A minibinder against a PpiC domain-containing protein

The starting design is an 82-residue minibinder that rests its third and fourth helices against a PpiC domain-containing protein from a Chloroflexota bacterium. All structures and binding effects here are computed, not measured, and may be mistaken.

Target sequence: MRLALRRSASVIVLAGALGACNGPAVSIPFSEPAAAVVDGHAISMKAYQARLEVSRHRDPFVGIPEAIPSPVPVQRLEDFTIEQLVTEEVVRQEALKRGITVNDHAIQSRIDTLRARAGASAFAAAVSRNGFTTESFHDYERALLTEVALLATMAKDRAASASRELQSHQSFASVAARWSDDAGTFARGGDMGWLHPAEIPEAPLASAAQSLPTGTDSGMIRTDRGFTIATVLERRSDLVHLAVILVLAPTIDLYSPQGTPVWFTKFLDDRETALKRDGKIAIKVGSHARG

Starting design: MEEKIKEILKDPNYEEKMMDFLEEKGSEIMNDPDLDEKEKEEALKDLVAPILIEIRENIDDEEASKKLIDKILSLADEIKSR

In silico complex, binder last:
């Protein structure tokens, strides 16, 4: 269940086109009623109610990807909402441990980009139709950007581990099977088949495919999908037989629920489980409150 | 599929049982008269992928994990070549 909820939570962290957030970032006063407490940090009832309103608007809205890939039963909405906020708080705390912060300027710049893409009127309508206020959308985008940054940091460490195994002369196929998140290729040693390098959409990967000596690896390449290590298995005329190791860390523009790797979901689930075991998570809304 | 793979990994003889599982299901794919060669290759990939995921997530012993992954890849290549 938690893996399914984590995948659904990743779906809900949308890069949607939403309204301008020019209001101040409101910190949650400790004196406000809490919907949950996670390792000493309160999730306010106000934040919970704002997110619950978003959760009620589970329509496939025009120009904004569906937040939830499958319907959440109405009787589950309260539990689903608080579970998402608890996971978001765990993400925030894990990011903070690693020195990751997302400042208000970065969040506003992201929102300005979304508004420019959609057009101001359509953007405002989408925000309102989906139950967001300016403040709650700003908080939603903060949570999304924080998760993307945490994922990227941890994915870089994993790609470094894959690189070290290649440098210790383990086969590319074995390292891909161990470390790659590329669903299409990892089970066949990262093998992408024969490609013309010009057909490769990621420019840094296309460049490596054109220039790598056969049997060498590219080292770590950052693309929009994550961190990639490539090798050329064989060259034939203007074609290359390419294999890759991809550690998924989509940039904010490509982030999607399907882009969250299993190892990241498991990391967060394990962290939540440890916090619960230590009595560090208290939930005060939904079915937990009826206790 | 994932439930069966997870059950195999809990068995003390998980390595032998996983190899047997791959052999059985892989042979069923390769012997299916309704699949062409490309469809067989894709089906074998779809069989191997969840096996590798569960090994990566559930075998804590790094050396045992590496060894089993290498055996899985080798057997899959052998099955494909039939």
């Amino acid at each position: 269940m938690r893996l399914a909820l984590r995948r659904s939570a990743s779906v809900i962290v949308l890069a949607g086109a939403l309204g301008a957030c020019n209001g101040p970032a409101v910190s949650i006063p400790f004196s406000e009623p809490a919907a949950a407490v996670v390792d000493g940090h309160a999730i306010s009832m106000k934040a919970y109610q704002a997110r619950l309103e978003v959760s009620r608007h589970r329509d496939p809205f025009v120009g904004i990807p569906e937040a939830i890939p499958s319907p959440v039963p109405v009787q589950r909405l309260e539990d689903f909402t608080i579970e998402q906020l608890v996971t978001e708080e765990v993400v925030r705390q894990e990011a903070l441990k690693r020195g990751i912060t997302v400042n208000d300027h970065a969040i506003q710049s992201r929102i300005d980009t979304l508004r420019a893409r959609a057009g101001a009127s359509a953007f405002a309508a989408a925000v309102s139709r989906n139950g967001f206020t300016t403040e709650s959308f700003h908080d939603y985008e903060r949570a999304l950007l924080t998760e993307v940054a945490l994922l990227a940091t941890m994915a870089k460490d994993r790609a470094a581990s894959a690189s070290r195994e290649l440098q210790s002369h383990q086969s590319f196929a074995s390292v891909a099977a161990r470390w790659s998140d590329d669903a299409g290729t990892f089970a066949r040693g990262g093998d992408m088949g024969w490609l013309h390098p010009a057909e490769i959409p990621e420019a840094p990967l296309a460049s490596a495919a054109q220039s790598l000596p056969t049997g060498t690896d590219s080292g770590m390449i950052r693309t929009d999908r994550g961190f990639t290590i490539a090798t050329v298995l064989e060259r034939r005329s203007d074609l290359v037989h390419l294999a890759v190791i991809l550690v998924l860390a989509p940039t904010i523009d490509l982030y999607s629920p399907q882009g969250t790797p299993v190892w990241f979901t498991k990391f967060l689930d394990d962290r939540e489980t440890a916090l619960k075991r230590d009595g560090k998570i208290a939930i005060k809304v939904g079915s937990h409150a009826r206790g | 599929m994932e439930e069966k793979i997870k059950e195999i990994l809990k068995d003390p003889n998980y390595e032998e049982k996983m190899m047997d599982f791959l052999e059985e299901k892989g042979s069923e794919i390769m012997n299916d008269p309704d699949l062409d060669e490309k469809e067989k290759e894709e089906a074998l990939k779809d069989l191997v992928a969840p096996i590798l995921i569960e090994i990566r997530e559930n075998i804590d012993d790094e050396e045992a994990s590496k060894k089993l992954i290498d055996k899985i890849l080798s057997l899959a290549d052998e099955i494909k070549s039939r």

Binder helix 3 lies along a target loop, with Ala49, Leu52 and Ile53 against the target's Phe186, Val48 and Leu52 against its Ala187, and Glu42 and Lys45 at its Arg188. Binder Arg56 reaches the end of the preceding target helix. From binder helix 4, Glu62, Lys66 and Ile69 gather around the target's Arg178, while Asp70 meets its Ser174 and Leu73 its Ala177. Each step mutates the working design, the best so far, and is compared with it.

In which direction does p.Lys66Glu shift affinity for the target? Downward; predicted affinity drops sharply. Binder Lys66 lies against the target's Arg178, and with glutamate the binder has no reliable placement. An acid beside an arginine looks attractive, but it may be too short and polar to replace the contact made by lysine's hydrocarbon stem.

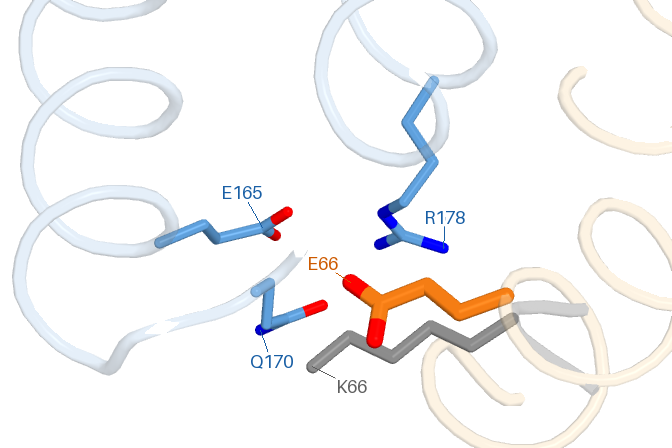
The p.Lys66Glu variant laid onto the earlier pose near Glu165, Gln170 and Arg178, with the old side chain gray, the new one orange and target residues blue. In every panel, a dashed line is a polar contact in that particular model; the text follows the consensus of the predictions, so the two can differ.

Would you expect p.Val48Leu to help this binder engage the target? No, predicted engagement is about the same. Valine in helix 3 sits against the target's Ala187, whereas leucine only grazes it, suggesting that this contact contributes little. Valine stays.

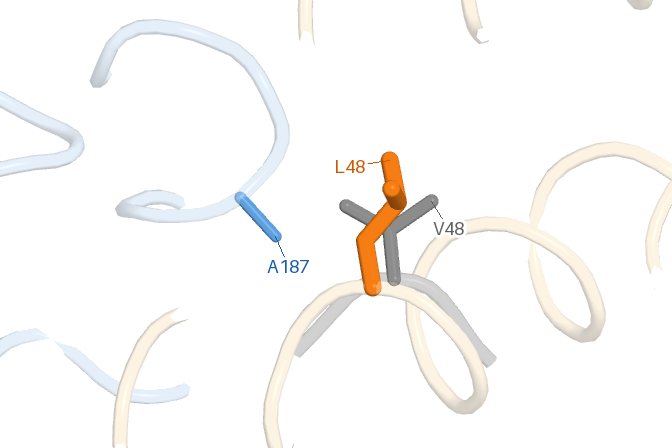
The p.Val48Leu mutation beside the target's Ala187.

Does p.Leu52Tyr make this a weaker binder? Yes, it is predicted to be much weaker. Leucine in helix 3 nestles against the target's Phe186 and Ala187, but the tyrosine variant cannot be placed with confidence. A rigid ring with a hydroxyl tip is probably too bulky for this spot.

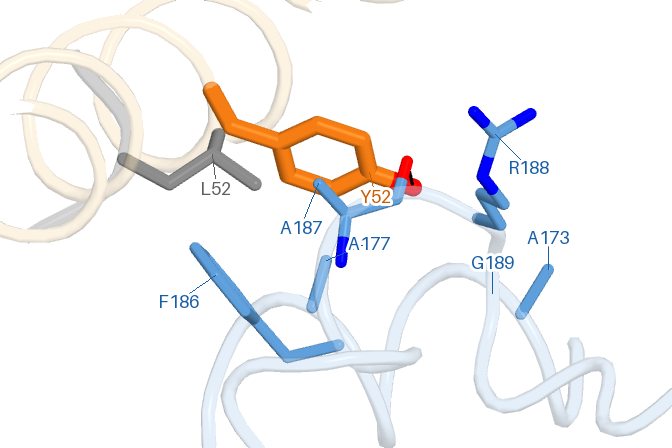
The p.Leu52Tyr mutation with target Ala173, Ala177 and Phe186 through Gly189.

What does p.Arg56Gly do to the strength of the complex? It weakens the modelled complex greatly. Despite the like charge of target Arg158 nearby, binder Arg56 hydrogen-bonds to the backbone of Ala177, Arg178 and Ser180, forms a salt bridge with Asp181 and leans on Arg178 and Phe186. Glycine has no side chain to do this work, and the binding position becomes uncertain.

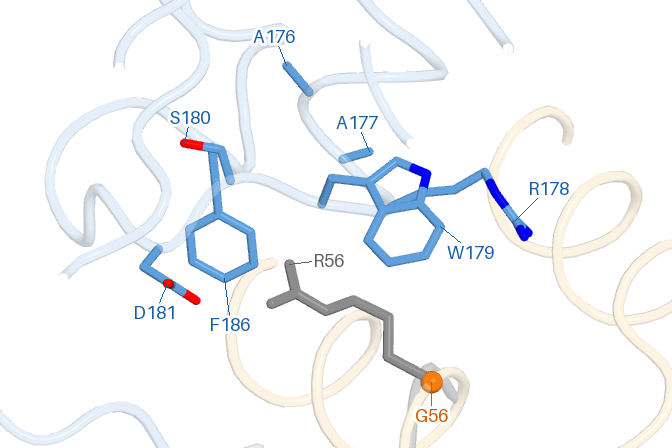
The p.Arg56Gly variant laid onto the earlier pose, with target Ala176 through Asp181 and Phe186.

Which way does p.Arg56Tyr move affinity? Downward; affinity likely falls a long way. Again no dependable arrangement emerges. Tyrosine offers bulk but lacks arginine's positive charge and fan of hydrogen-bond donors, so filling the space is apparently not enough. The binder keeps Arg56.

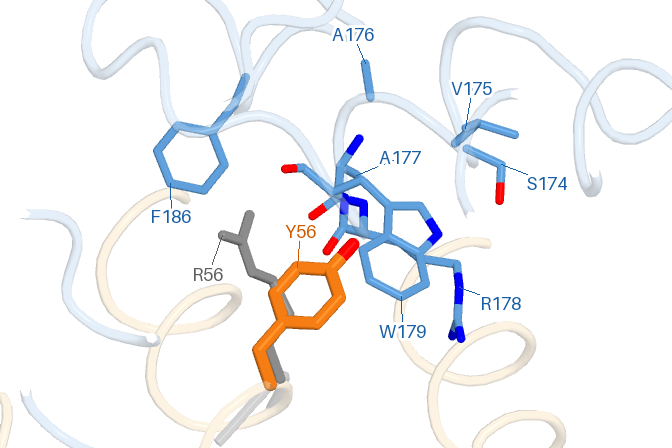
The p.Arg56Tyr variant laid onto the earlier pose, with target Ser174 through Trp179 and Phe186.

Should p.Ile53Ala help the binder engage the target? Yes, it should help a great deal. Isoleucine in helix 3 presses on the target's Phe186, while alanine only brushes Phe186 and Ala187, and the binder shifts. Its Ala49 and Leu52 leave Phe186, and its Lys45 leaves Arg188. In exchange, Ala49 settles against the target's Ala187 and Arg188, and binder Asp46 forms a salt bridge with Arg188. The branched side chain may have been holding the helix out of a better seat. This variant becomes the working design.

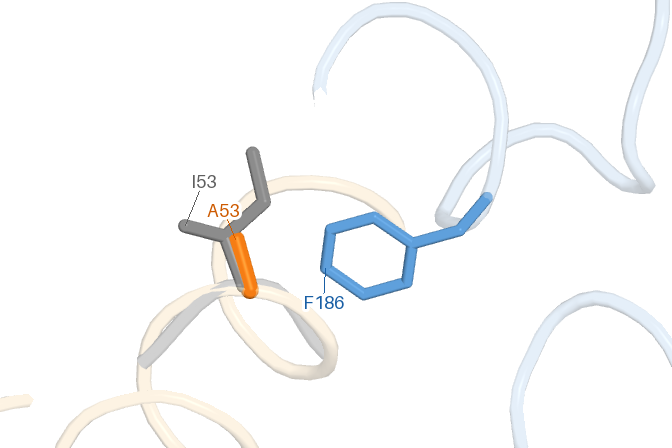
The p.Ile53Ala mutation beside target Phe186, with the old binder laid onto the new pose.

Does p.Arg56Lys make this a weaker binder? Yes, far weaker in the prediction. In the working design, Arg56 bonds to the backbone of target Ala177 and Ser180, pairs with Asp181 and touches Phe186. Lysine keeps the Ser180 and Phe186 contacts but loses the others, and the binder moves. Together with glycine and tyrosine, this suggests that the site needs arginine's broad guanidinium group, which can bridge partners that a single amine cannot.

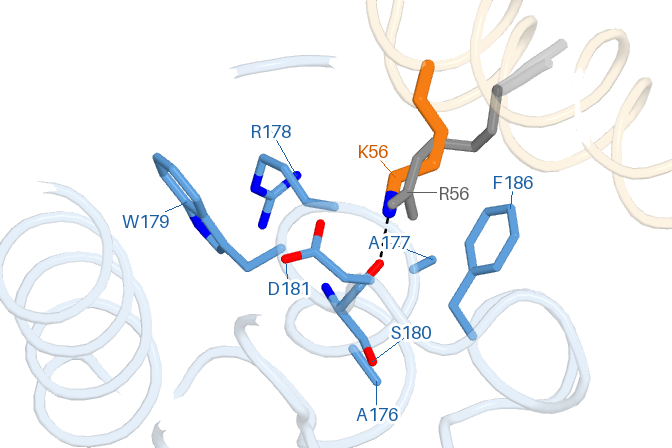
The p.Arg56Lys mutation with target Ala176 through Asp181 and Phe186.

What does p.Asp46Ile do to the strength of the complex? It is predicted to weaken it substantially. Aspartate in helix 3 pairs with the target's Arg188, whereas isoleucine finds no lasting partner. Binder Ala49 also loses Arg188, so the salt bridge may hold that arginine where the helix can rest against it.

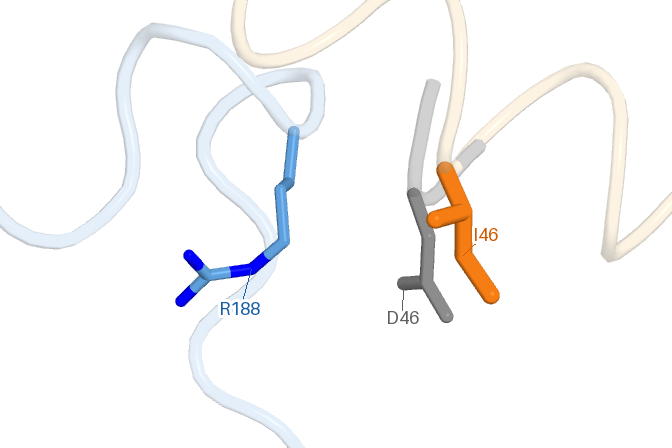
The p.Asp46Ile mutation near the target's Arg188.

In which direction does p.Leu73Asn shift affinity? Downward, and by a large predicted margin. Leucine in helix 4 now lies against the target's Ser174, while asparagine only skims Ser174 and Ala177. The shorter, polar side chain probably covers this helical surface poorly, even though a serine might seem to invite a polar partner.

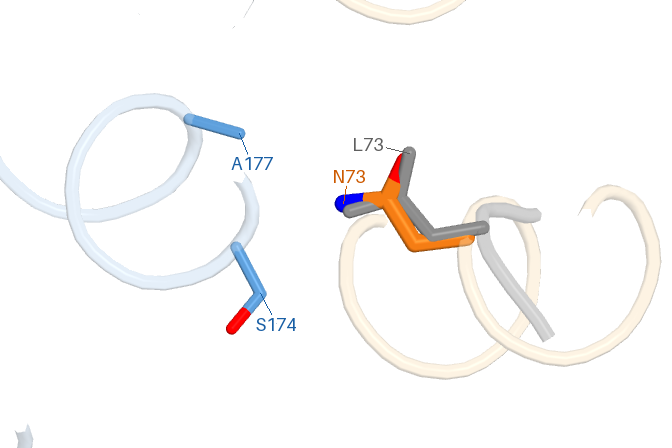
The p.Leu73Asn mutation beside target Ser174 and Ala177.

Would you expect p.Asp70Trp to help engagement? No, it seems essentially unaffected in the model. Aspartate in helix 4 lies against the target's Arg178 and forms a salt bridge with it. Tryptophan makes only glancing contact with Gln170, Ser174 and Arg178, while binder Ile69 gains contact with Arg178. Either this compensates or the bridge is worth little. Aspartate stays.

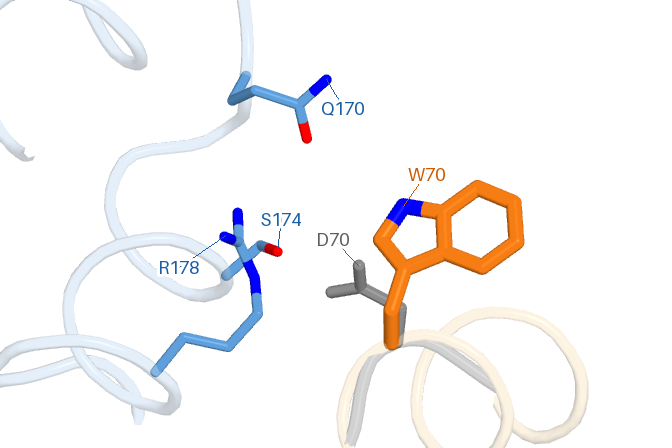
The p.Asp70Trp mutation with target Gln170, Ser174 and Arg178.

Is the binder weaker with p.Leu52Phe? Yes, it is expected to be much weaker. Phenylalanine keeps leucine's contact with the target's Ala187 and adds Ala177, and binder Ile69 reaches Arg178, so the contacts do not explain the drop. Since tyrosine also fares badly here, an aromatic ring may simply fit worse than leucine.

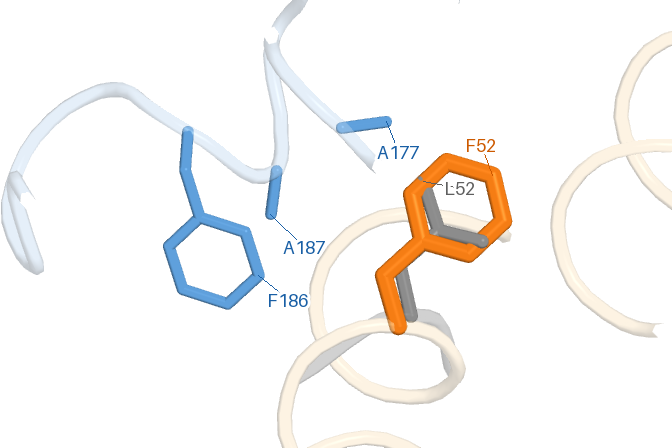
The p.Leu52Phe mutation with target Ala177, Phe186 and Ala187.

What does p.Asp46Pro do to the complex? It greatly lowers its predicted strength. As with isoleucine, the salt bridge to the target's Arg188 disappears along with binder Ala49's contact there, and a gain between binder Ile69 and target Arg178 does not make up for it. Proline may also distort helix 3, but losing the acid is the likely common cause.

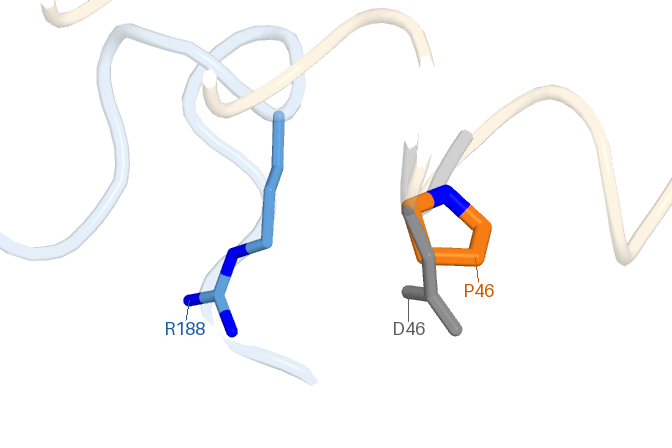
The p.Asp46Pro mutation near the target's Arg188.

Which way does p.Lys66Phe move affinity? Upward; affinity likely rises. In the working design, lysine in helix 4 lies against the target's Arg178 and Trp179 but carries its positive charge close to Arg158. Phenylalanine keeps both contacts without that repulsion, and binder Ile69 joins it against Arg178. A flat ring suits arginine and tryptophan neighbours. Glutamate also removes the positive charge yet fares badly in the starting design, so nonpolar surface probably matters too. The mutation joins the working design.

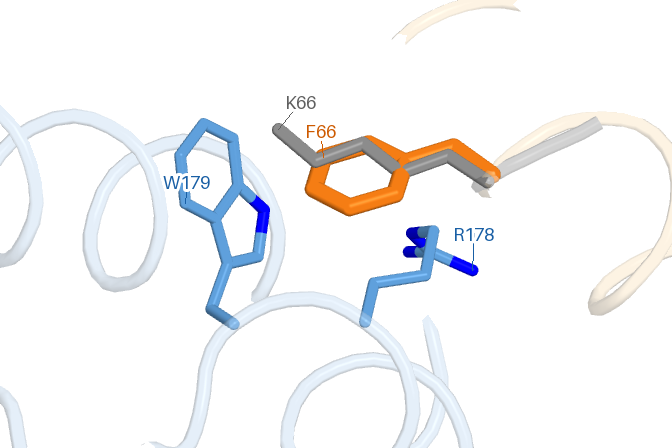
The p.Lys66Phe mutation beside target Arg178 and Trp179.

Should p.Ser65Arg help the binder engage the target? No, computed engagement hardly changes. Although this helix 4 position adjoins binder Phe66, neither serine nor arginine keeps in contact with the target. Serine stays.

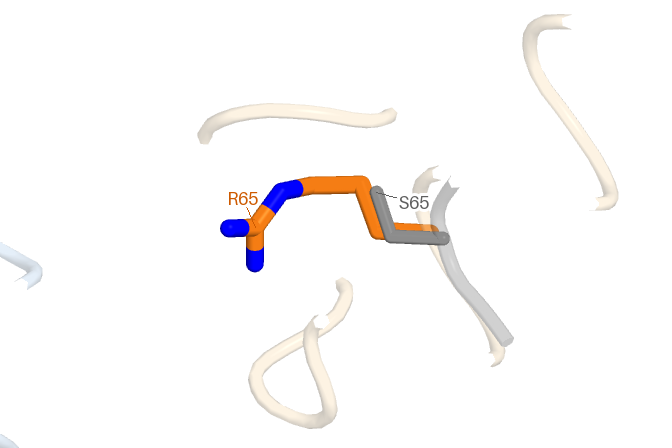
The p.Ser65Arg mutation, with no target residue close enough to draw.

Does p.Ser81Lys make this a weaker binder? No, predicted binding is about the same. At the far end of helix 4, neither side chain has a steady target partner, so the added charge presumably faces solvent. The mutation is not kept.

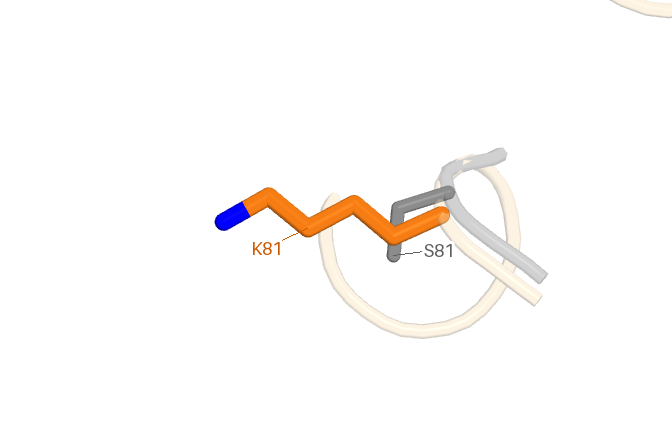
The p.Ser81Lys mutation, with no target residue near enough to show.

What does p.Asp60Ser do to the strength of the complex? Nothing notable is predicted. From the loop between binder helices 3 and 4, aspartate and serine alike only graze the target's Lys266, so the opposite charges seem to contribute little. Aspartate stays.

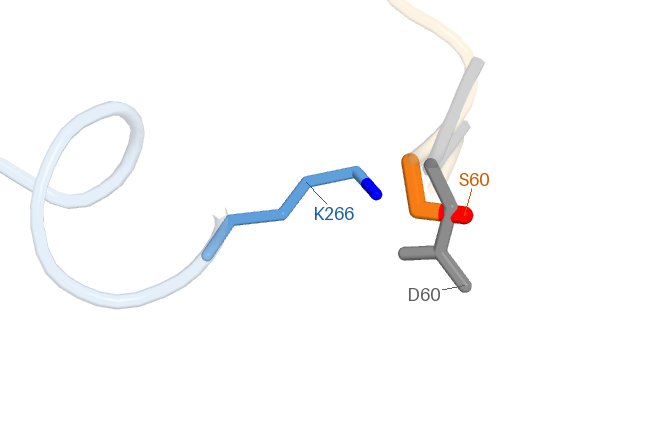
The p.Asp60Ser mutation near the target's Lys266.

The best design overall carries p.Ile53Ala + p.Lys66Phe. It is predicted to bind far better than the starting design, with a confidently modelled interface.

Final design: MEEKIKEILKDPNYEEKMMDFLEEKGSEIMNDPDLDEKEKEEALKDLVAPILAEIRENIDDEEASFKLIDKILSLADEIKSR

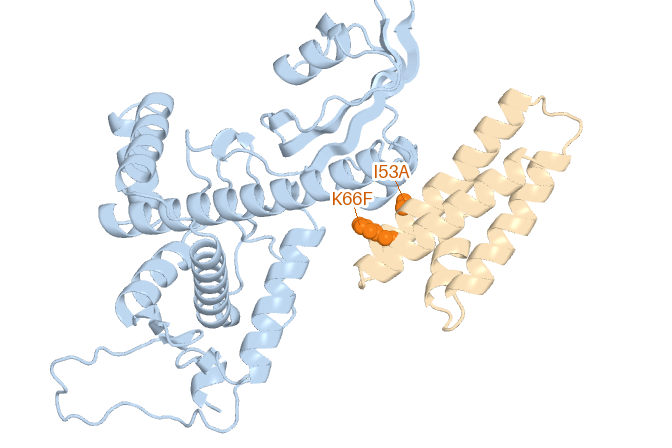
The whole final complex, with the target pale blue, the binder pale orange and the side chains that differ from the start as orange spheres.

Along the target's loop, the predictions favor an acid at binder position 46 to pair with Arg188, and leucine at 52 against Ala187. They favor a small residue at 53, which seems to let binder Ala49 settle against Ala187 and Arg188. At 56 they favor arginine, which in the final model bonds to the backbone of the target's Ala177 and Ser180 and rests on Phe186.

Along the target's helix, they favor nonpolar cover: phenylalanine at binder position 66 against Arg178 and Trp179, and leucine at 73 against Ser174, with Ile69 between them touching Ala177 and Arg178. Binder Glu62 and Asp70 pair with the target's Arg158 and Arg178 respectively, though Glu62 is untested and Asp70 appears replaceable.

The predictions argue against losing the acid at 46, aromatic rings at 52, a bulky branched residue at 53, replacing arginine at 56 even with lysine, a charge at 66 and a short polar residue at 73. The mutations tried at binder positions 48, 60, 65 and 81 make little predicted difference.